# Substitutions in a minibinder against a Glaciecola histidine kinase domain

A methionine sits midway along a helical site on the dimerisation/phosphoacceptor domain-containing protein of a Glaciecola signal transduction histidine kinase. Leucines and an isoleucine lie beside it, flanked by charged residues. Structures and outcomes described here are computational predictions, not laboratory measurements.

Target sequence: MNSLQQRVHDIRKPLNTISMQAELIKILSHANDTSLKVEEASNKIIFSAKHCSDLLQDLYEEIECLAAKPSASSKDR

Starting binder, 75 residues: MSEEEKRQEELVERLIKMFAKMARTYKSGKPVDIEDFEEFMEVYNDLDDEELEKYRPYYPEALEILRISLERQNQ

The two are predicted to dock like this:
Amino acid sequence: MNSLQQRVHDIRKPLNTISMQAELIKILSHANDTSLKVEEASNKIIFSAKHCSDLLQDLYEEIECLAAKPSASSKDR
Amino acid sequence: MSEEEKRQEELVERLIKMFAKMARTYKSGKPVDIEDFEEFMEVYNDLDDEELEKYRPYYPEALEILRISLERQNQ
Repeated sequence: MNSLQQRVHDIRKPLNTISMQAELIKILSHANDTSLKVEEASNKIIFSAKHCSDLLQDLYEEIECLAAKPSASSKDR
Repeated sequence: MSEEEKRQEELVERLIKMFAKMARTYKSGKPVDIEDFEEFMEVYNDLDDEELEKYRPYYPEALEILRISLERQNQ
């Protein structure tokens, strides 16, 4: 299994969480006594966005590492 | 059977169980528990692409059940 493919799969999860929590917020915003649950869902969105940013940074660094290795193998022409 | 295939089967069983629980609660006229829906979302998000394609319709149905349940509580 490709390490990059696994990293892409890992990024999908926090993105799905964001979408699903946003849909929940839309429902909760029309119901009584749900402000705490709205805040909780919003916090999960914020956390998932930060998590996604971290995973993207890890992916970026992995790509830079691979580019350094192939640049060594593609050697100056 | 791989370890990941076993995990996916367990997630599917749990998904169906959580959906059935929400549906039963809804049909009984009792308020659907938001925390049950949250657990349902967690399981759904852990499905791999193959299982997600099979069970994709479960999510909008669960969401609608919760929406209607909350509307009933407003009355």

The binder met the site with helices 2 and 3. Each variant was built on and compared with the current lead, initially the starting design.

## 1. R to Y at position 67

Binder R67, in helix 3, rested against target I27. Grafting tyrosine onto the current lead loosened its predicted grip. The ring kept I27 and also reached target H30, so the contacts did not explain the decline.

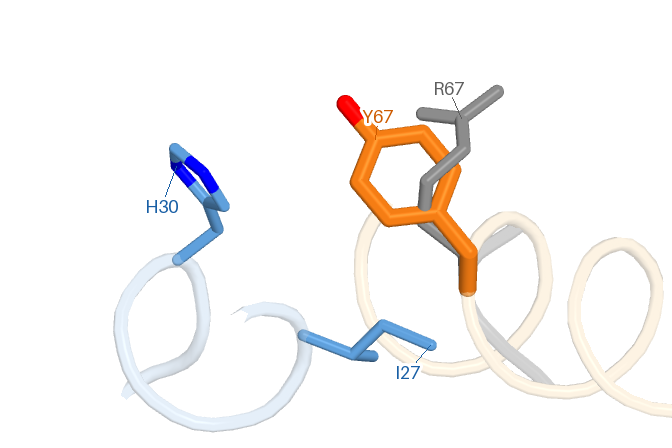
R to Y at position 67 beside target I27 and H30, with the old side chain gray, the new one orange and target residues blue. Throughout, dashed lines are the polar contacts of just the one model drawn; a bond that most other predictions lack is treated as absent in the text.

## 2. I to A at position 34, D to T at position 49

Binder I34, in helix 2, packed against target L28 and K37, while D49, in helix 3, formed a salt bridge with target R12. With both substitutions, the binder was expected to bind far worse. No reliable pose emerged. Lost hydrophobic bulk, lost charge or both may have been responsible.

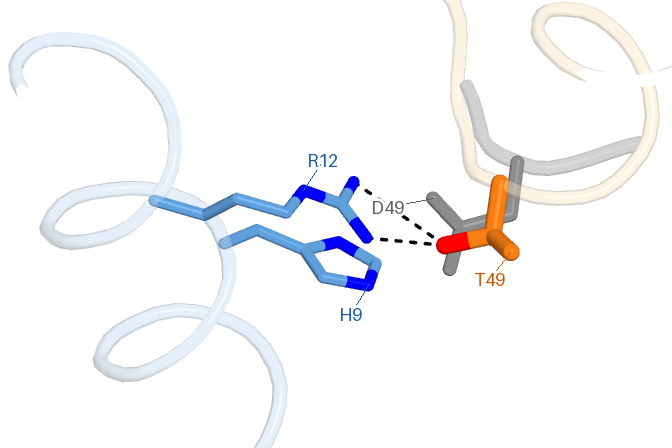
D to T at position 49 beside target H9 and R12.

## 3. Y to H at position 59

Binder Y59, in helix 3, lay against target M20 and E23 and hydrogen-bonded to E23. When histidine was introduced, predicted affinity fell. It only grazed M20, and binder E38 lost its salt bridge to target K37, although binder N45 gained packing on target N16. The smaller, more polar ring probably covered the methionine poorly.

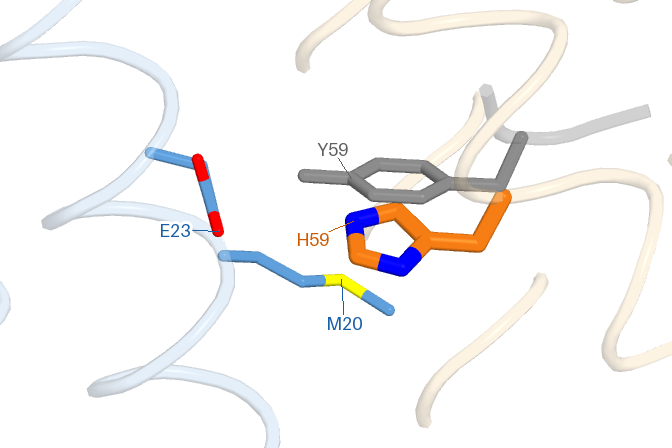
Y to H at position 59 beside target M20 and E23.

## 4. I to E at position 34, N to H at position 74

Binder I34 contacted target L28 and K37. N74, at the end of helix 3, packed on target A31 and N32 and hydrogen-bonded to N32 and the H30 backbone. The pair greatly loosened the modelled grip, leaving the pose uncertain. A charge beside L28 may have been costly, but histidine could also have disrupted the loop contacts.

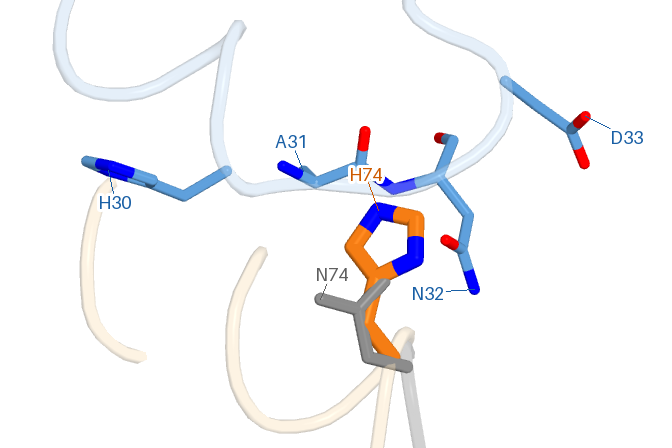
N to H at position 74, overlaid on the lead's pose, beside target H30, A31, N32 and D33.

## 5. I to V at position 34, D to Q at position 46

Binder I34 leaned on target L28 and K37, and D46, in helix 2, paired with target K13. The variant was expected to bind about equally well. Valine kept K37 and exchanged L28 for L24, glutamine only brushed K13, and binder L70 shifted from target A31 to I27. A branched hydrophobic residue apparently sufficed at 34, and the K13 salt bridge seemed dispensable.

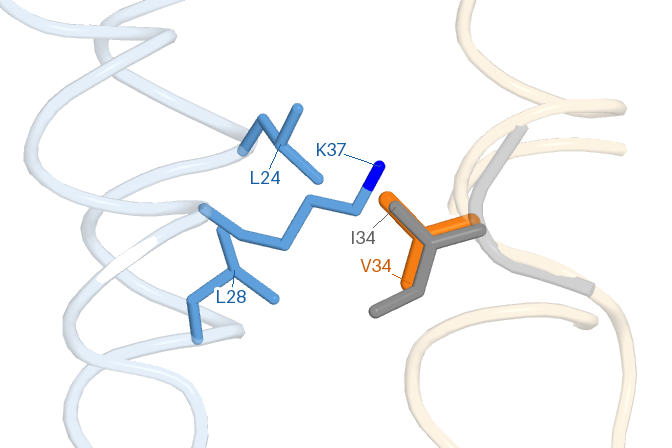
I to V at position 34 beside target L24, L28 and K37.

## 6. F to R at position 37

Binder F37, in helix 2, covered target L24. With arginine there, computed affinity fell sharply, and the binder could not be placed reliably. A charged side chain was probably a poor partner for this greasy patch.

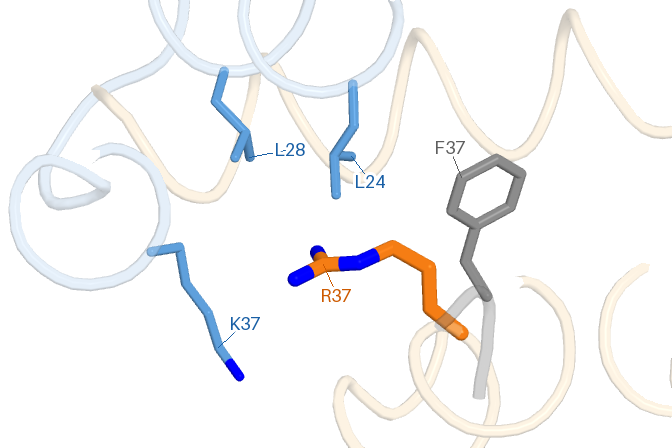
F to R at position 37, overlaid on the lead's pose, beside target L24, L28 and K37.

## 7. Y to W at position 44

Binder Y44, in helix 2, packed against target M20. Tryptophan left the predicted grip essentially unchanged. It retained M20, suggesting that either aromatic ring served, although nearby binder contacts with target K13, N16 and E23 were lost.

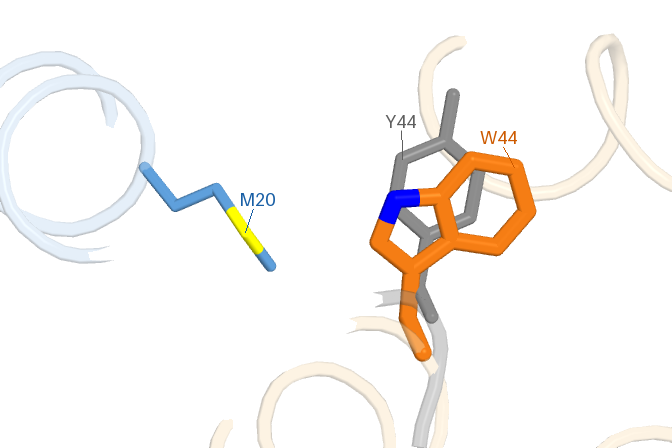
Y to W at position 44 beside target M20.

## 8. N to G at position 45, N to Q at position 74

Binder N45, in helix 2, hydrogen-bonded to target N16, T17 and the K13 backbone, while N74 held the target's H30 to N32 stretch. With both in place, the binder was expected to bind better, and this variant became the current lead.

Glycine scarcely touched target K13 and M20, while glutamine kept A31 and the backbone bonds to H30 and N32. Binder M41 gained target Q21 and L24, E38 packed on target K37, and Y59 released target E23. Removing a side chain may have let helix 2 settle closer, though neither substitution was tested alone.

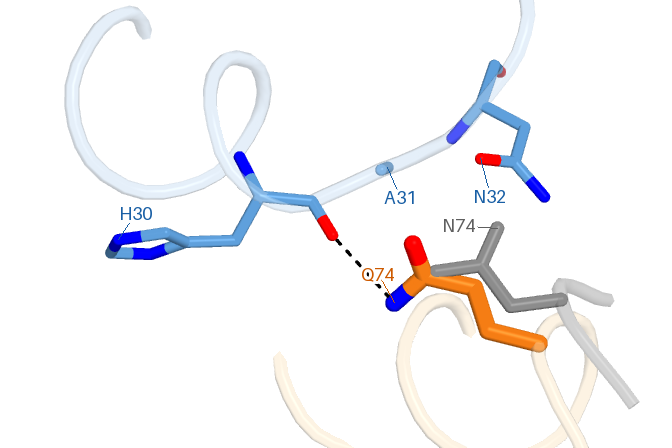
N to Q at position 74 beside target H30, A31 and N32.

## 9. M to Q at position 41, E to D at position 42

In helix 2, binder M41 lay across target M20, Q21 and L24, and E42 grazed target K44. When both were replaced, predicted affinity rose, and the pair was carried forward. Glutamine kept M20 and hydrogen-bonded to Q21, aspartate remained marginal, and binder L66 reached target I27. An amide plausibly suited this partly polar spot, but its contribution was not isolated.

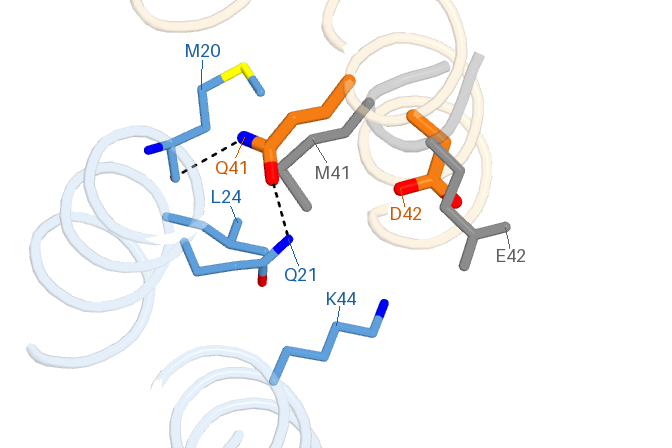
M to Q at position 41 and E to D at position 42 beside target M20, Q21, L24 and K44.

## 10. L to A at position 52

Binder L52, in helix 3, had no persistent target contact. Alanine left the modelled grip about the same. It also made no lasting contact, consistent with a position outside the interface.

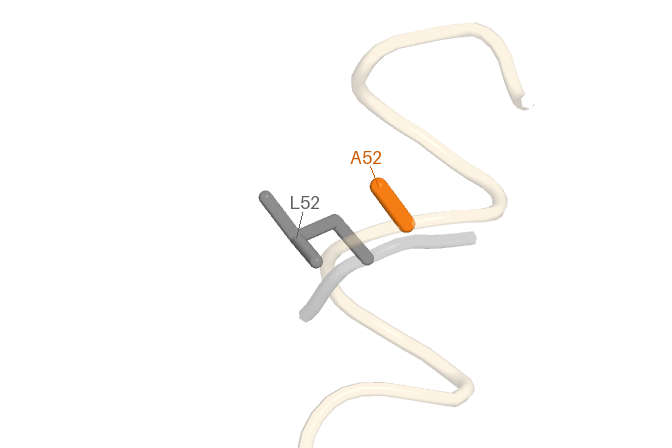
L to A at position 52, with no target residue near enough to draw.

## 11. D to H at position 46, D to Y at position 49

In the current lead, binder D46 and D49 only skimmed target K13 and H9, respectively. The variant was expected to bind worse. Histidine stayed marginal, residue 49 gained packing and a backbone hydrogen bond to H9, and binder Q74 lost packing on target N32. Removing both negative charges near target R12 and K13 may have outweighed the new contacts.

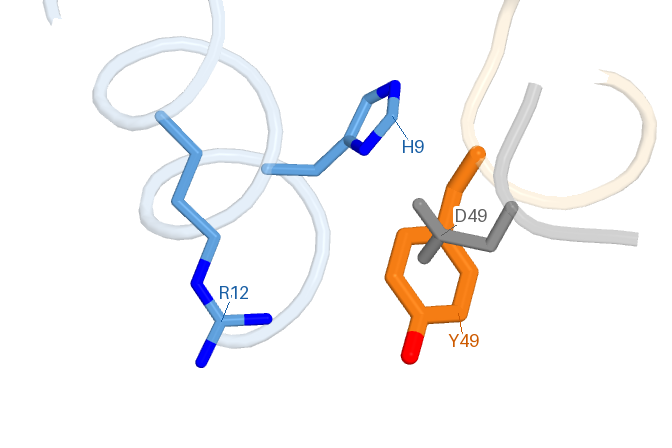
D to Y at position 49 beside target H9 and R12.

## 12. G to F at position 45, Q to M at position 74

Binder G45 sat lightly by target K13 and M20, while Q74 packed on target A31 and N32 and hydrogen-bonded to N32. With these substitutions, computed affinity dropped steeply and no dependable pose remained. Phenylalanine may have crowded the target helix, and methionine lacked the amide that bonded to the loop.

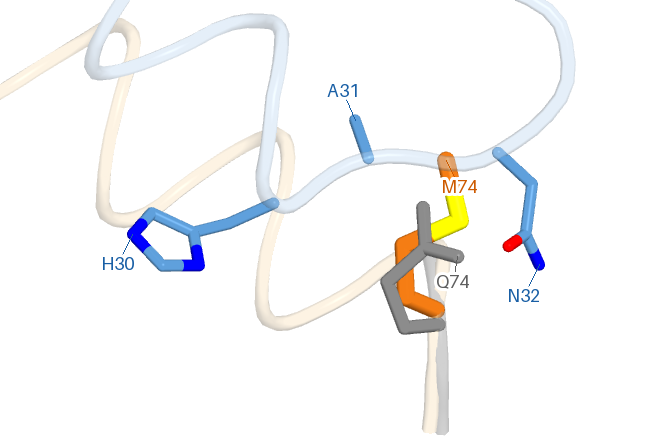
Q to M at position 74, overlaid on the lead's pose, beside target H30, A31 and N32.

## 13. E to I at position 38, Q to L at position 41

Binder E38, in helix 2, packed and formed a salt bridge with target K37, despite nearby target E40. Q41 contacted target M20 and Q21. The substitutions loosened the predicted grip. Isoleucine merely brushed target L24 and K44, leucine retained only M20, and binder Y59 lost a hydrogen bond to the M20 backbone. Hydrophobic side chains apparently could not replace the polar pairings.

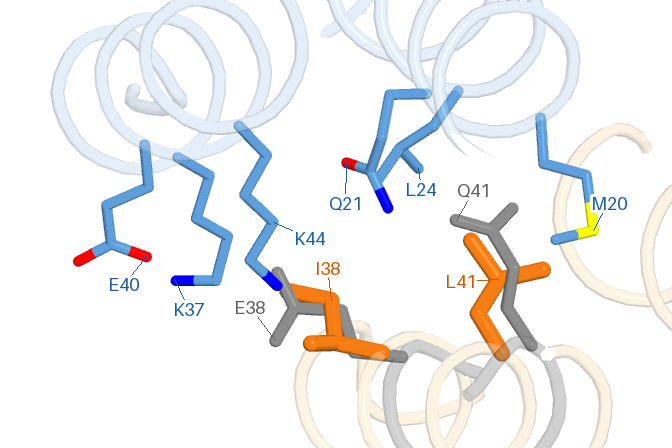
E to I at position 38 and Q to L at position 41 beside target M20, Q21, L24, K37, E40 and K44.

## 14. D to W at position 46, Y to I at position 59

Binder D46 grazed target K13, while Y59 packed on target M20 and hydrogen-bonded to its backbone. The variant was expected to bind much worse. Tryptophan found no stable partner, isoleucine kept only the packing, and helix 2 lost contacts with target L28 and K37. Given the histidine result at 59, losing tyrosine probably contributed.

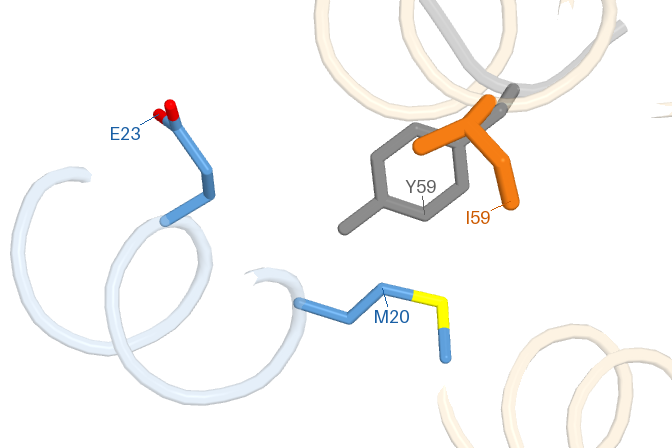
Y to I at position 59 beside target M20 and E23.

## 15. Q to F at position 41

Binder Q41 rested on target M20 and hydrogen-bonded to target Q21. With phenylalanine, predicted affinity fell sharply, and the pose became unreliable. Methionine and leucine had both allowed docking, so the bulky, rigid ring was a likelier cause than the missing hydrogen bond alone.

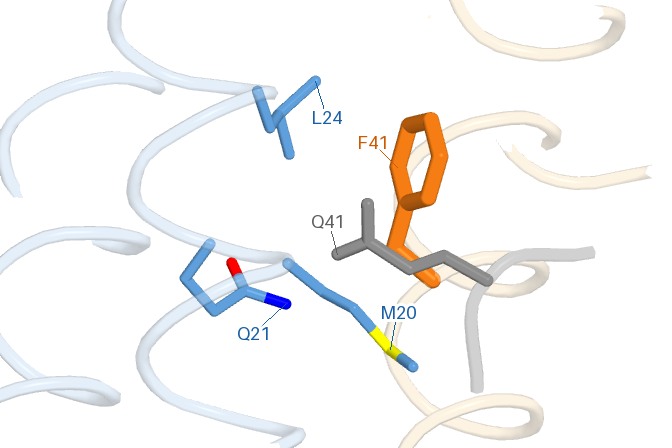
Q to F at position 41 beside target M20, Q21 and L24.

## 16. E to R at position 35, L to N at position 63

Binder E35, in helix 2, paired with target K37, and L63, in helix 3, packed on target E23 and I27. The substitutions weakened the modelled grip. Arginine hardly touched K37, and asparagine kept only I27. Charge reversal beside the lysine, reduced hydrophobic packing or both could account for this.

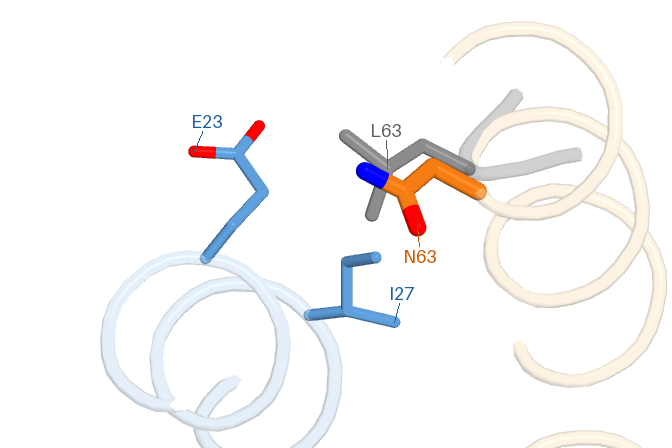
L to N at position 63 beside target E23 and I27.

## 17. E to P at position 38

Binder E38 lay against target K37 in a salt bridge. With proline in place, the binder was expected to bind far worse, and it had no well-defined pose. Besides removing the charge, proline probably distorted helix 2.

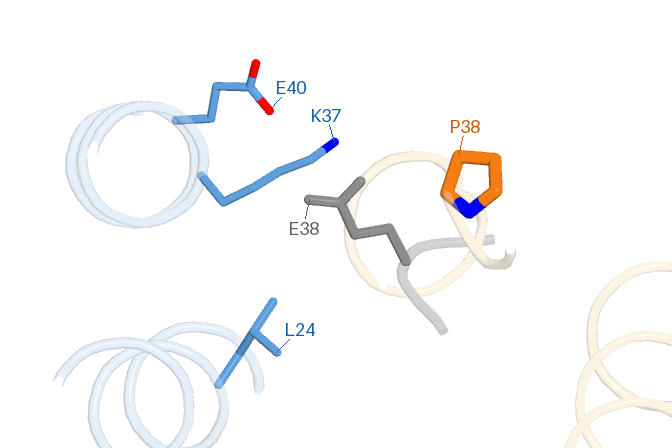
E to P at position 38 beside target L24, K37 and E40.

## 18. P to R at position 60

Binder P60, in helix 3, made no sustained target contact. When arginine was introduced, predicted affinity rose, and the variant became the current lead. Arginine formed a salt bridge with target E23, while binder Y59 lost its bond to the target M20 backbone. The charge pair probably drove the gain, though removing proline may also have steadied the helix.

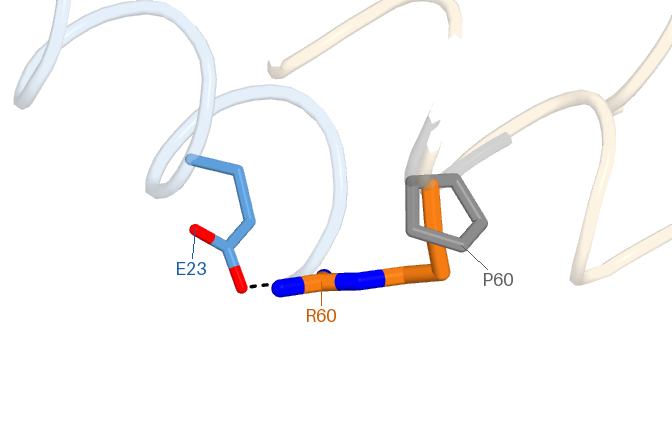
P to R at position 60 beside target E23.

## 19. L to Y at position 63

Binder L63 packed against target E23 and I27. Grafting in tyrosine loosened the predicted grip. It kept both partners and hydrogen-bonded to the E23 backbone, while binder Y59 bonded to E23 and L70 reached I27. These added contacts left the decline unexplained.

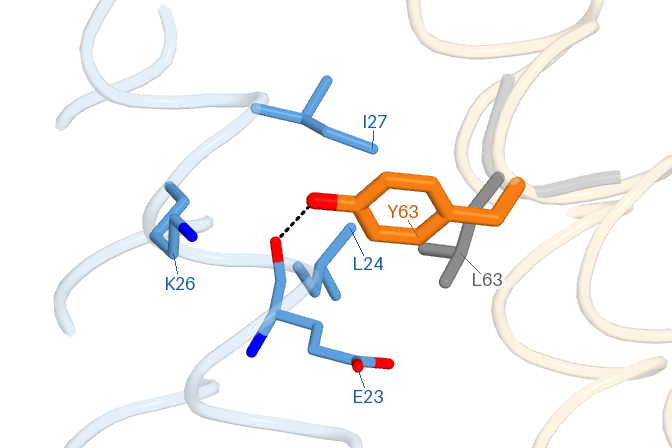
L to Y at position 63 beside target E23, L24, K26 and I27.

## What the predictions favored

The best design came from variant 18 and was predicted to bind far better than the start, with a confidently modelled interface. It carried M to Q at position 41, E to D at 42, N to G at 45, P to R at 60 and N to Q at 74.

Final sequence: MSEEEKRQEELVERLIKMFAKMARTYKSGKPVDIEDFEEFQDVYGDLDDEELEKYRPYYREALEILRISLERQQQ

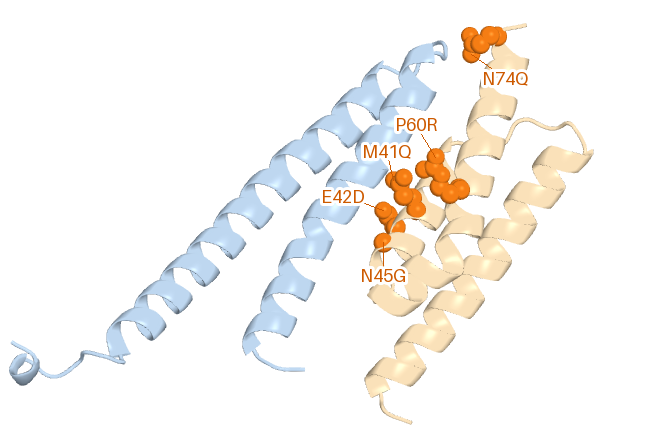
The final complex, with the target pale blue, the binder pale orange and side chains that differ from the start as orange spheres.

The predictions favored hydrophobic cover along target M20, L24, I27 and L28. In the binder, this meant isoleucine or valine at 34, phenylalanine at 37, tyrosine or tryptophan at 44, tyrosine at 59 and leucine at 63, with L66 and R67 also lying on target I27.

Around that strip, they favored matched polar partners: binder glutamates at 35 and 38 for target K37, aspartate at 49 for target R12, arginine at 60 for target E23, glutamine at 41 for target Q21, and an amide at 74 for the loop at target N32. Glycine appeared to suit binder position 45. Support for positions 34, 35, 45, 49 and 74 came only from paired substitutions.

The predictions argued against charge on the L24 and L28 patch, proline within helix 2, a bulky ring at 41 and possibly 45, and tyrosine at 63 or 67, where extra contacts came with weaker predicted binding.